User: The target is a DUF86 domain-containing protein from Alphaproteobacteria.

Target sequence: MADVRDTLDDLALLIARAEHSVTNRTFDELVANDEAYDALTYRLAMIGETCKKSPDEIKARHPHVPWREMATFRNFASHDYFGVDANLVWQAARSLGPVKAIMLEEIARME

Starting antibody Fv, numbered sequentially along each chain: VH: EVQLVESGGGLVQPGGSLRLSCAASGFTFSSYVMSWVRQAPGKGLEWVSLISSDGTTYYADSVKGRFIISRDNSKNTLYLQMNSLRAEDTAVYYCARDDRDTDLDVWGQGTTVTVSS VL: DIQLTQSPSFLSASVGDRVTITCRASQGSFGSLAWYQQKPGKAPKLLIYGAIDLASGVPSRFSGSGSGTEFKLTISSLQPEDFATYYCQQYNPPTMLTFGQGTRLEIK

Predicted structure:
Amino acid sequence: MADVRDTLDDLALLIARAEHSVTNRTFDELVANDEAYDALTYRLAMIGETCKKSPDEIKARHPHVPWREMATFRNFASHDYFGVDANLVWQAARSLGPVKAIMLEEIARME
Amino acid sequence: EVQLVESGGGLVQPGGSLRLSCAASGFTFSSYVMSWVRQAPGKGLEWVSLISSDGTTYYADSVKGRFIISRDNSKNTLYLQMNSLRAEDTAVYYCARDDRDTDLDVWGQGTTVTVSS
Amino acid sequence: DIQLTQSPSFLSASVGDRVTITCRASQGSFGSLAWYQQKPGKAPKLLIYGAIDLASGVPSRFSGSGSGTEFKLTISSLQPEDFATYYCQQYNPPTMLTFGQGTRLEIK
């Protein structure tokens, strides 16, 4: 329970940080700022690692979430860094709000 | 041993109805997403519907409004109510366990539905 | 909505051959794709998930690769039991599951 709660808290926090990287910023502004881009790619990679730790029961309640695709975000911090399409990074970051809402809902179920 | 066994297939006229069942055993049924996938004679696989572990349902556009997926976790059983059947619904219907990490990892043997005048 | 297109649709090969089947997605992804094997009269069997990971009990001669819009299934040395139809599949809400049209692999 505490281990699961910590995983959900970490995921919600990482998503909030990824959203912040793209808030009030255009795609062109993101890719022109290599420090902001690198920070976002790292945050997405950590979201991927954290998703792999999430309990199967939670994932089975939310089949509309692309759990398997999110788990592959870890590749951003790997050898494939320069091969990653920046549009996919941008799209991923902008699509995480519903996932964050689900994590907060699941945290509330534990209280 | 993990098993899925479909039943309820048969011959039905266009506009008719049929209810498919899938009996699950060997795993904690209530913890999994479950899917129906069909295959028309000589054709490829087509996803039909899935249901979350807590009962939220999703449908392919081709069956939306005509088919109703449901589950009874107390009986370890998945259902597909098929209404307003059409000739193009003729297929083998498979029940599959949808593991969120490893995709459709367990399949039943299928049950055949034939919609014919 | 994602569409998956497999190539070739039909392939004739000999035992011992190395074969590669390609699946192209209409939209890019980070490498989440499954491969299934189906023999006549049988249910499909999961081979590969996450583009590269072998399902339990699948021989090591099967491998998956690819990312973005192009994914490949490779059989390094074809065995008699590998003659079947192969399907790729992606999971991409709101359309949920999408299958490719299939590739039939036959003995030459």

Reply: Every structure here, and every gain, loss or tie, is a computational estimate rather than a measurement.

User: The first round is heavy-chain L50Y. Leu50, in CDR-H2, rests against target Pro63. Is the variant predicted to bind better or worse than its parent, the starting design?

Reply: Far worse. No reliable pose emerges, but a likely reason is that tyrosine's ring is too bulky for the space beside this target loop.

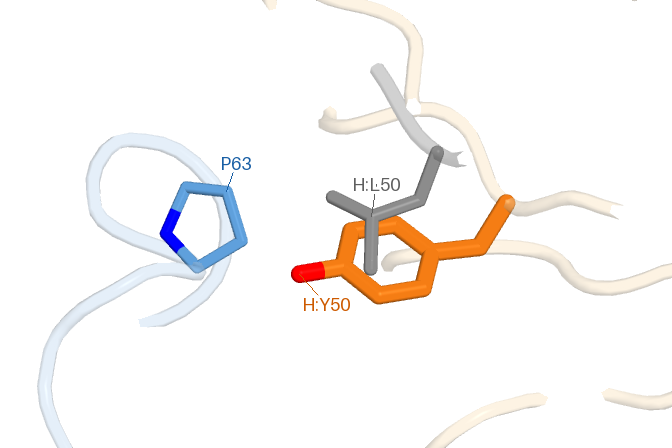
Heavy-chain L50Y beside target Pro63, with the old side chain gray, the new one orange and the target blue. In every panel, a dashed line is a polar contact in that particular model; a bond that most other predictions lack is treated as absent in the text.

User: Heavy-chain Ser52, in CDR-H2, touches target Arg61 and Pro63. With S52D, would predicted binding get stronger?

Reply: No, it would weaken sharply, and the pose is uncertain. Despite the nearby arginine, the site may be too tight for a charged group that needs water around it.

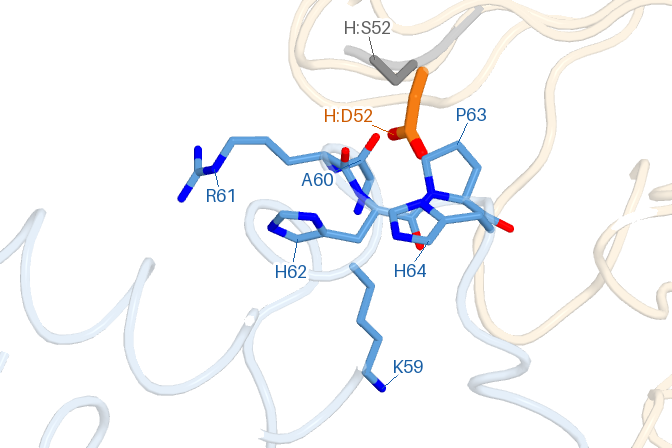
Heavy-chain S52D laid onto the parent's pose, with target Lys59 through His64.

User: In CDR-L1, Ser29 grazes target Glu69 and Leu88, while Ser32 lies against target Arg68 and Glu69. Would light-chain S29H/S32A count as affinity-maturing?

Reply: No, predicted affinity stays flat, and the parent stands. Both new residues keep the same partners, though light-chain Phe30 loses contact with target Glu69. Neither serine hydroxyl seems essential.

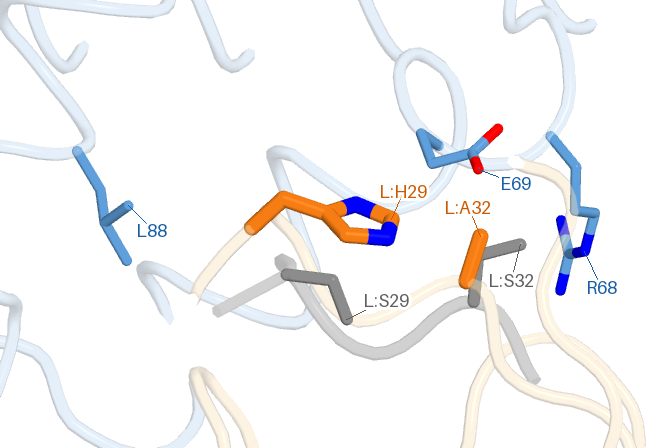
Light-chain S29H/S32A with target Arg68, Glu69 and Leu88.

User: Heavy-chain Tyr58, in CDR-H2, contacts target Pro63 and His64 and hydrogen-bonds to the histidine. Would you keep Y58M or drop it?

Reply: Drop it; predicted binding suffers. The new contacts are uncertain, but methionine lacks both the flat ring and the hydroxyl, and either could matter against this loop.

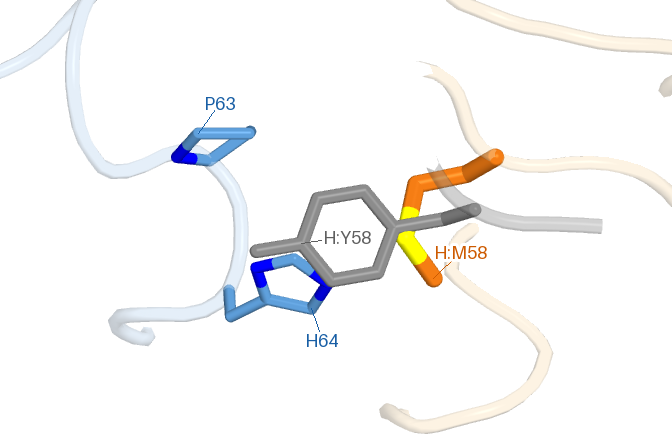
Heavy-chain Y58M with target Pro63 and His64.

User: In CDR-L1, Phe30 contacts target Glu69, Phe73, Leu88 and Ala92, and its backbone hydrogen-bonds to target Thr72, which Gly31 of the light chain just brushes. Does light-chain F30L/G31D hold the target more firmly?

Reply: No, much less firmly in the prediction, with no dependable pose. Leucine may cover the hydrophobic patch less well, or aspartate may be repelled by target Glu69; this round cannot separate the two.

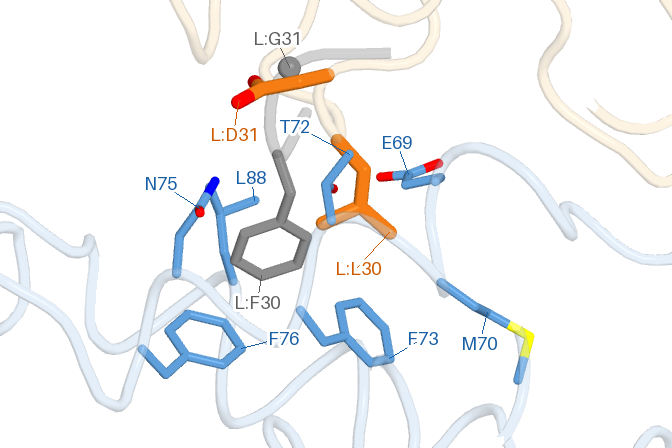
Light-chain F30L/G31D laid onto the parent's pose, with target residues including Glu69, Thr72, Phe73 and Leu88.

User: Back to light-chain Ser32, against target Arg68 and Glu69. Will the target be bound less tightly after S32Q?

Reply: No, about equally tightly as modelled, so the parent stays. Glutamine meets the same residues, and light-chain Phe30 picks up target Val89. With alanine also tolerated, size seems to matter little here.

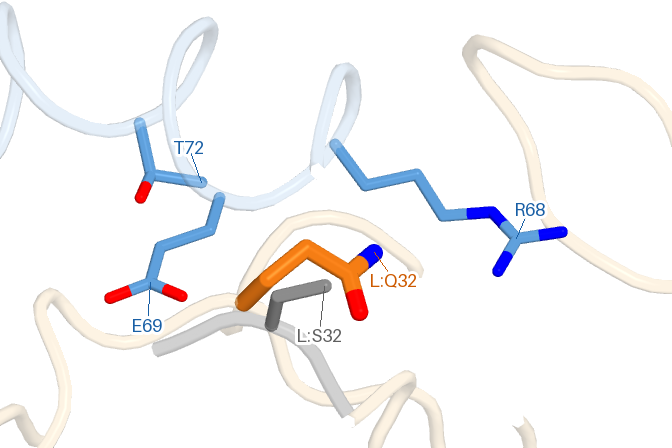
Light-chain S32Q with target Arg68, Glu69 and Thr72.

User: Light-chain Pro93, in CDR-L3, leans on target His64. Would P93G bind better or worse than the parent?

Reply: Far worse, by prediction, and the complex cannot be placed with confidence. Glycine removes the ring that meets the histidine and probably loosens a loop that proline holds in shape.

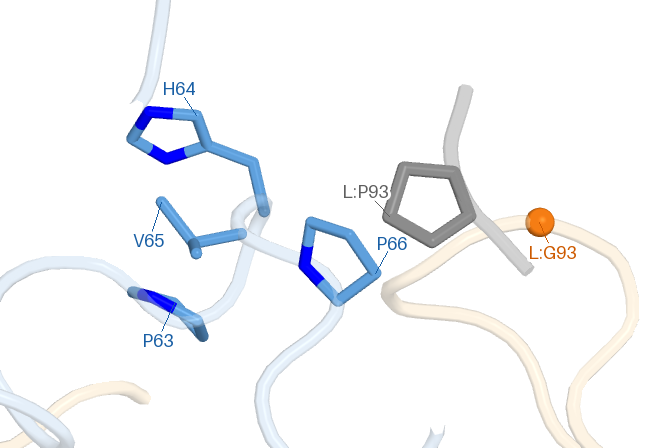
Light-chain P93G with target Pro63, His64, Val65 and Pro66.

User: Heavy-chain Val33, in CDR-H1, sits against target Ala60 and Pro63. If the binder carried V33E, would binding strengthen?

Reply: No, it is predicted to weaken greatly. There is no trustworthy pose, but pressing a carboxylate against two nonpolar residues would likely strip away its water with nothing in return.

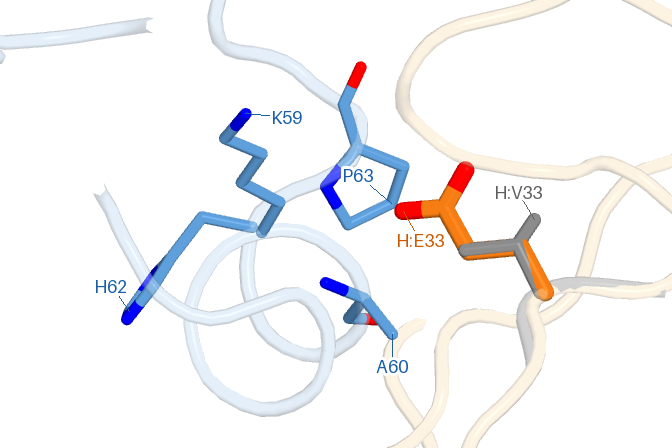
Heavy-chain V33E laid onto the parent's pose, with target Lys59, Ala60, His62 and Pro63.

User: Light-chain Met96, in CDR-L3, touches target Pro63 and His64. Would M96F be an affinity-maturing change?

Reply: Yes, it matures predicted affinity, and the variant becomes the parent. Phenylalanine keeps both partners, and its rigid face plausibly fits their rings better than flexible methionine does. Elsewhere, light-chain Ser32 gains a hydrogen bond to target Glu69, and light-chain Tyr91 stops packing against target Pro63. Light-chain Phe30 reaches target Val89 but loses its backbone bond to target Thr72.

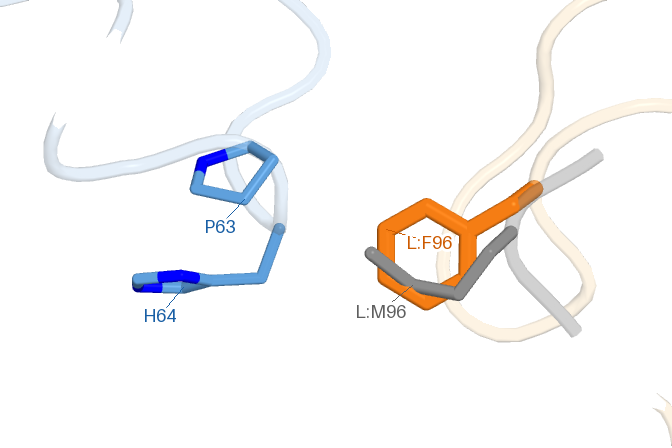
Light-chain M96F with target Pro63 and His64.

User: In this parent, the backbone of light-chain Gly31 hydrogen-bonds to target Thr72. Would you keep G31Q or drop it?

Reply: Keep it; predicted binding improves, so it joins M96F in the parent. Glutamine lies against target Thr72 and hydrogen-bonds to target Asn75, suggesting that a long, neutral polar side chain suits this helix face. Light-chain Phe30 trades target Glu69 and Val89 for Asn75, and light-chain Ser32 leaves target Arg68.

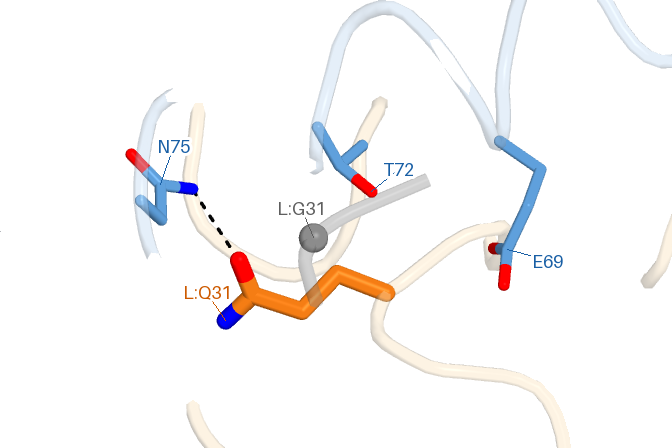
Light-chain G31Q with target Glu69, Thr72 and Asn75.

User: Heavy-chain Leu104, in CDR-H3, only skims target Arg68. I'm curious whether L104M leaves the target bound more firmly.

Reply: No, less firmly as computed. Methionine makes no lasting target contact, and heavy-chain Arg100 is no longer close to target Ala60 or Arg68. Direct contacts explain little here; leucine may support the shape of CDR-H3.

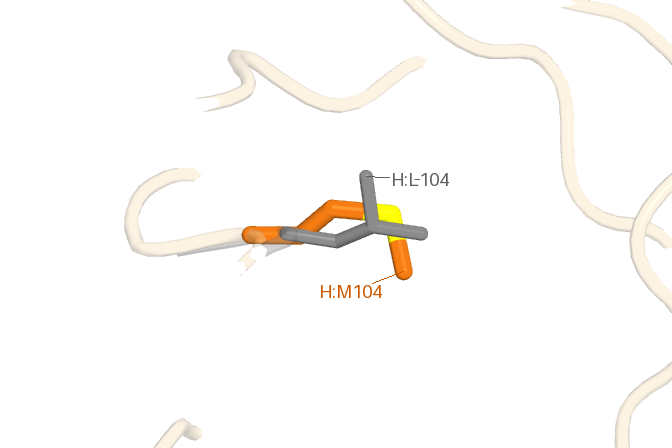
Heavy-chain L104M, with no target residue near enough to draw.

User: Light-chain Ser29 still grazes target Glu69 and Leu88. Will the target be bound less tightly after S29D?

Reply: Yes, far less tightly in the prediction. Aspartate puts a negative charge beside target Glu69, and light-chain Phe30 loses a backbone hydrogen bond to that residue. Since histidine is tolerated here, repulsion is a likelier cause than size.

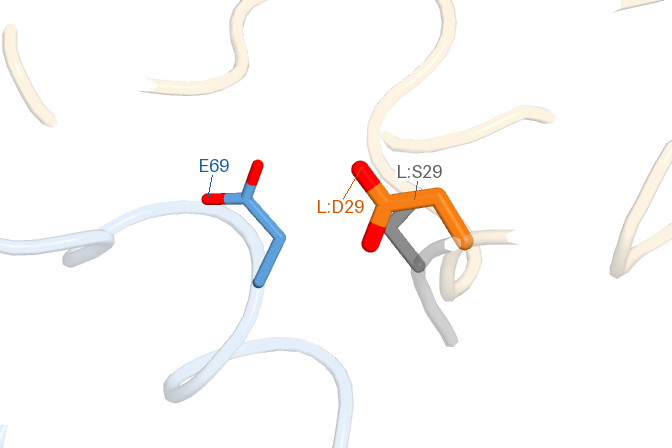
Light-chain S29D with target Glu69.

User: Heavy-chain Asp101, in CDR-H3, forms a salt bridge with target Lys59 but also sits near the like-charged target Asp56. Would D101T bind better or worse than the parent?

Reply: Worse, as modelled. Threonine only brushes target Lys59 and Arg68, and light-chain Phe30 again loses its backbone bond to target Glu69. The salt bridge is apparently worth more than relief from the repulsion.

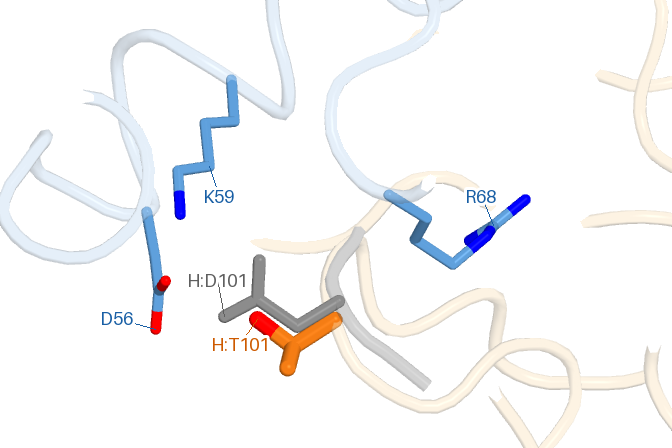
Heavy-chain D101T with target Asp56, Lys59 and Arg68.

User: In CDR-H2, Ser53 touches target Ala60 and hydrogen-bonds to its backbone. In CDR-H3, Arg100 contacts target Lys59, Ala60 and Trp67, close to target Arg68. Would heavy-chain S53N/R100Q make binding stronger?

Reply: Yes, it is predicted to get stronger, and both changes enter the parent. Heavy-chain Asn53 keeps the backbone-to-backbone bond with target Ala60, lies against Ala60 and Arg61, and hydrogen-bonds to the target backbone at Glu57 and Arg61. Heavy-chain Gln100 contacts target Lys59, Pro63 and Trp67 and pairs backbones with Arg68. Added hydrogen bonds at the helix end and less positive-charge repulsion could each help, but neither change can be credited alone.

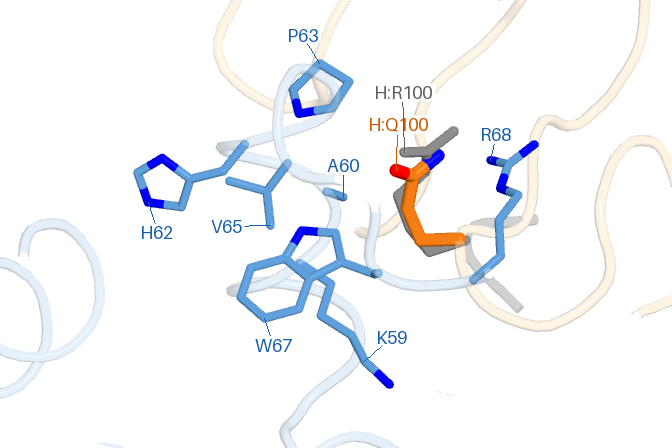
Heavy-chain R100Q with target residues including Lys59, Pro63, Trp67 and Arg68.

User: Light-chain Phe96 rests on target Pro63 and His64. Would F96P mature affinity?

Reply: No, it erodes predicted affinity. Proline has no consistent contact with the target. It is probably too short to reach a loop that both methionine and phenylalanine touch.

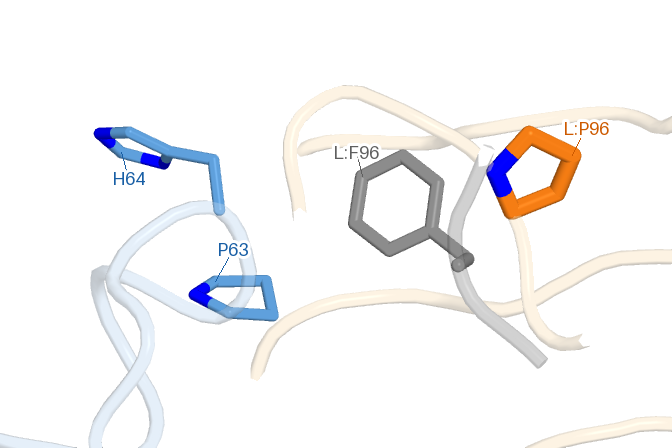
Light-chain F96P with target Pro63 and His64.

User: Heavy-chain Asn53 bonds to the target backbone at Glu57, Ala60 and Arg61. Light-chain Tyr91, in CDR-L3, bonds to the backbone of target Pro63 and lies against target Arg68. Would you keep heavy-chain N53S/light-chain Y91R or drop it?

Reply: Drop it; predicted binding suffers. Serine gives up the bond to target Glu57, and the new arginine meets the like-charged target Arg68. Heavy-chain Gln100 loses its bond to Arg68, heavy-chain Asp103 its packing there, and light-chain Phe30 its bond to target Glu69. New contacts from heavy-chain Thr102 and light-chain Pro94 apparently do not compensate. Repulsion is a plausible cause, though either change could contribute.

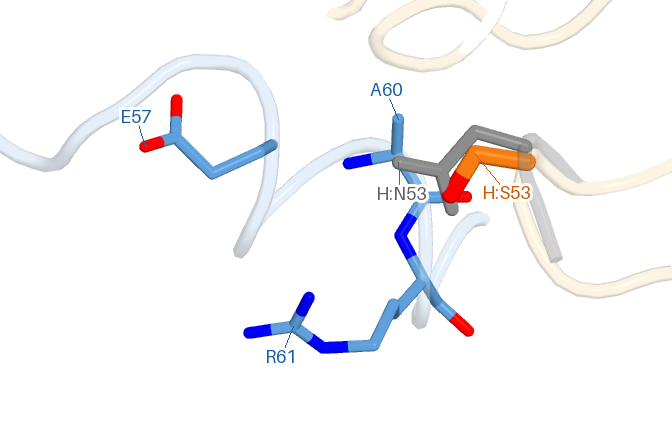
Heavy-chain N53S with target Glu57, Ala60 and Arg61.

User: Heavy-chain Ser31, in CDR-H1, makes glancing contact with target Asp56, Glu57 and Ala60. Will the target be bound less tightly after S31G?

Reply: No, it is expected to be bound about as tightly, and the parent stays. Glycine has the same faint contacts, so the serine side chain probably contributes little.

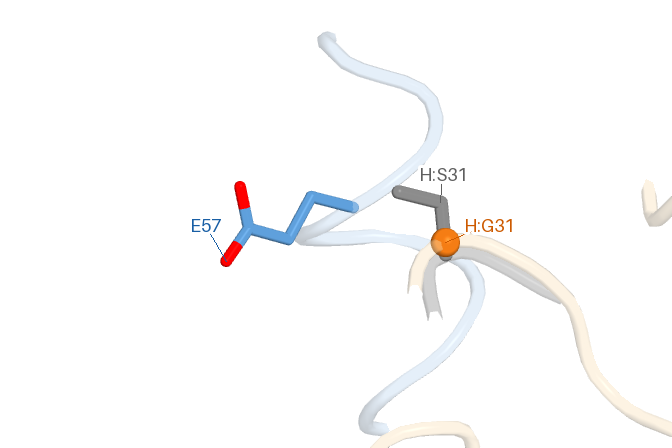
Heavy-chain S31G with target Glu57.

User: Which design comes out best overall?

Reply: The one with heavy-chain S53N/R100Q and light-chain G31Q/M96F. It is predicted to bind far better than the start, with a confidently modelled interface.

Final design: VH: EVQLVESGGGLVQPGGSLRLSCAASGFTFSSYVMSWVRQAPGKGLEWVSLISNDGTTYYADSVKGRFIISRDNSKNTLYLQMNSLRAEDTAVYYCARDDQDTDLDVWGQGTTVTVSS VL: DIQLTQSPSFLSASVGDRVTITCRASQGSFQSLAWYQQKPGKAPKLLIYGAIDLASGVPSRFSGSGSGTEFKLTISSLQPEDFATYYCQQYNPPTFLTFGQGTRLEIK

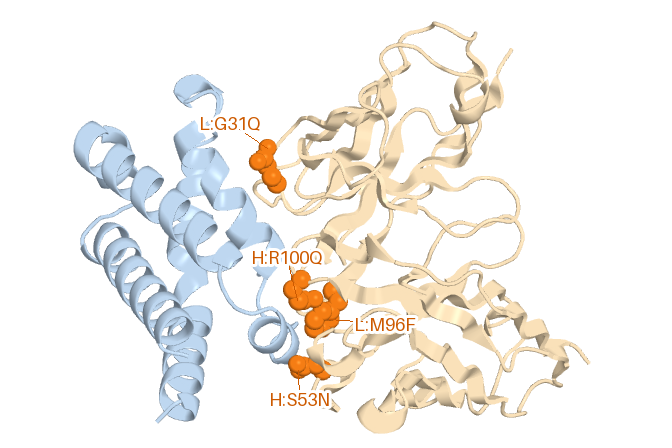
The final complex, with the target pale blue, the binder pale orange and side chains that differ from the start as orange spheres.

User: What does this target want from a binder?

Reply: The predictions favor a close, largely nonpolar fit around target Pro63 and His64, supplied by heavy-chain Val33, Leu50, Tyr58 and the small Ser52, together with light-chain Pro93 and an aromatic Phe96. They disfavor adding charge at heavy-chain 33 or 52, enlarging heavy-chain 50, and giving up the rings that meet this loop.

On the flanking helices they favor matched charges. Heavy-chain Asp98 and Asp103 pair with target Arg68, heavy-chain Asp101 with target Lys59, and light-chain Asp53 with target Arg74. An acid beside target Glu69 is best avoided, and probably so is an arginine beside target Arg68, though that evidence comes from paired changes.

They also favor neutral amides that reach hydrogen-bond partners: light-chain Gln31 and, as a pair, heavy-chain Asn53 and Gln100. The favored design keeps light-chain Phe30 on the hydrophobic patch of target Phe73, Phe76 and Leu88, and keeps heavy-chain Leu104 despite its scant contact. Heavy-chain 31 and light-chain 32 appear to leave room for variation.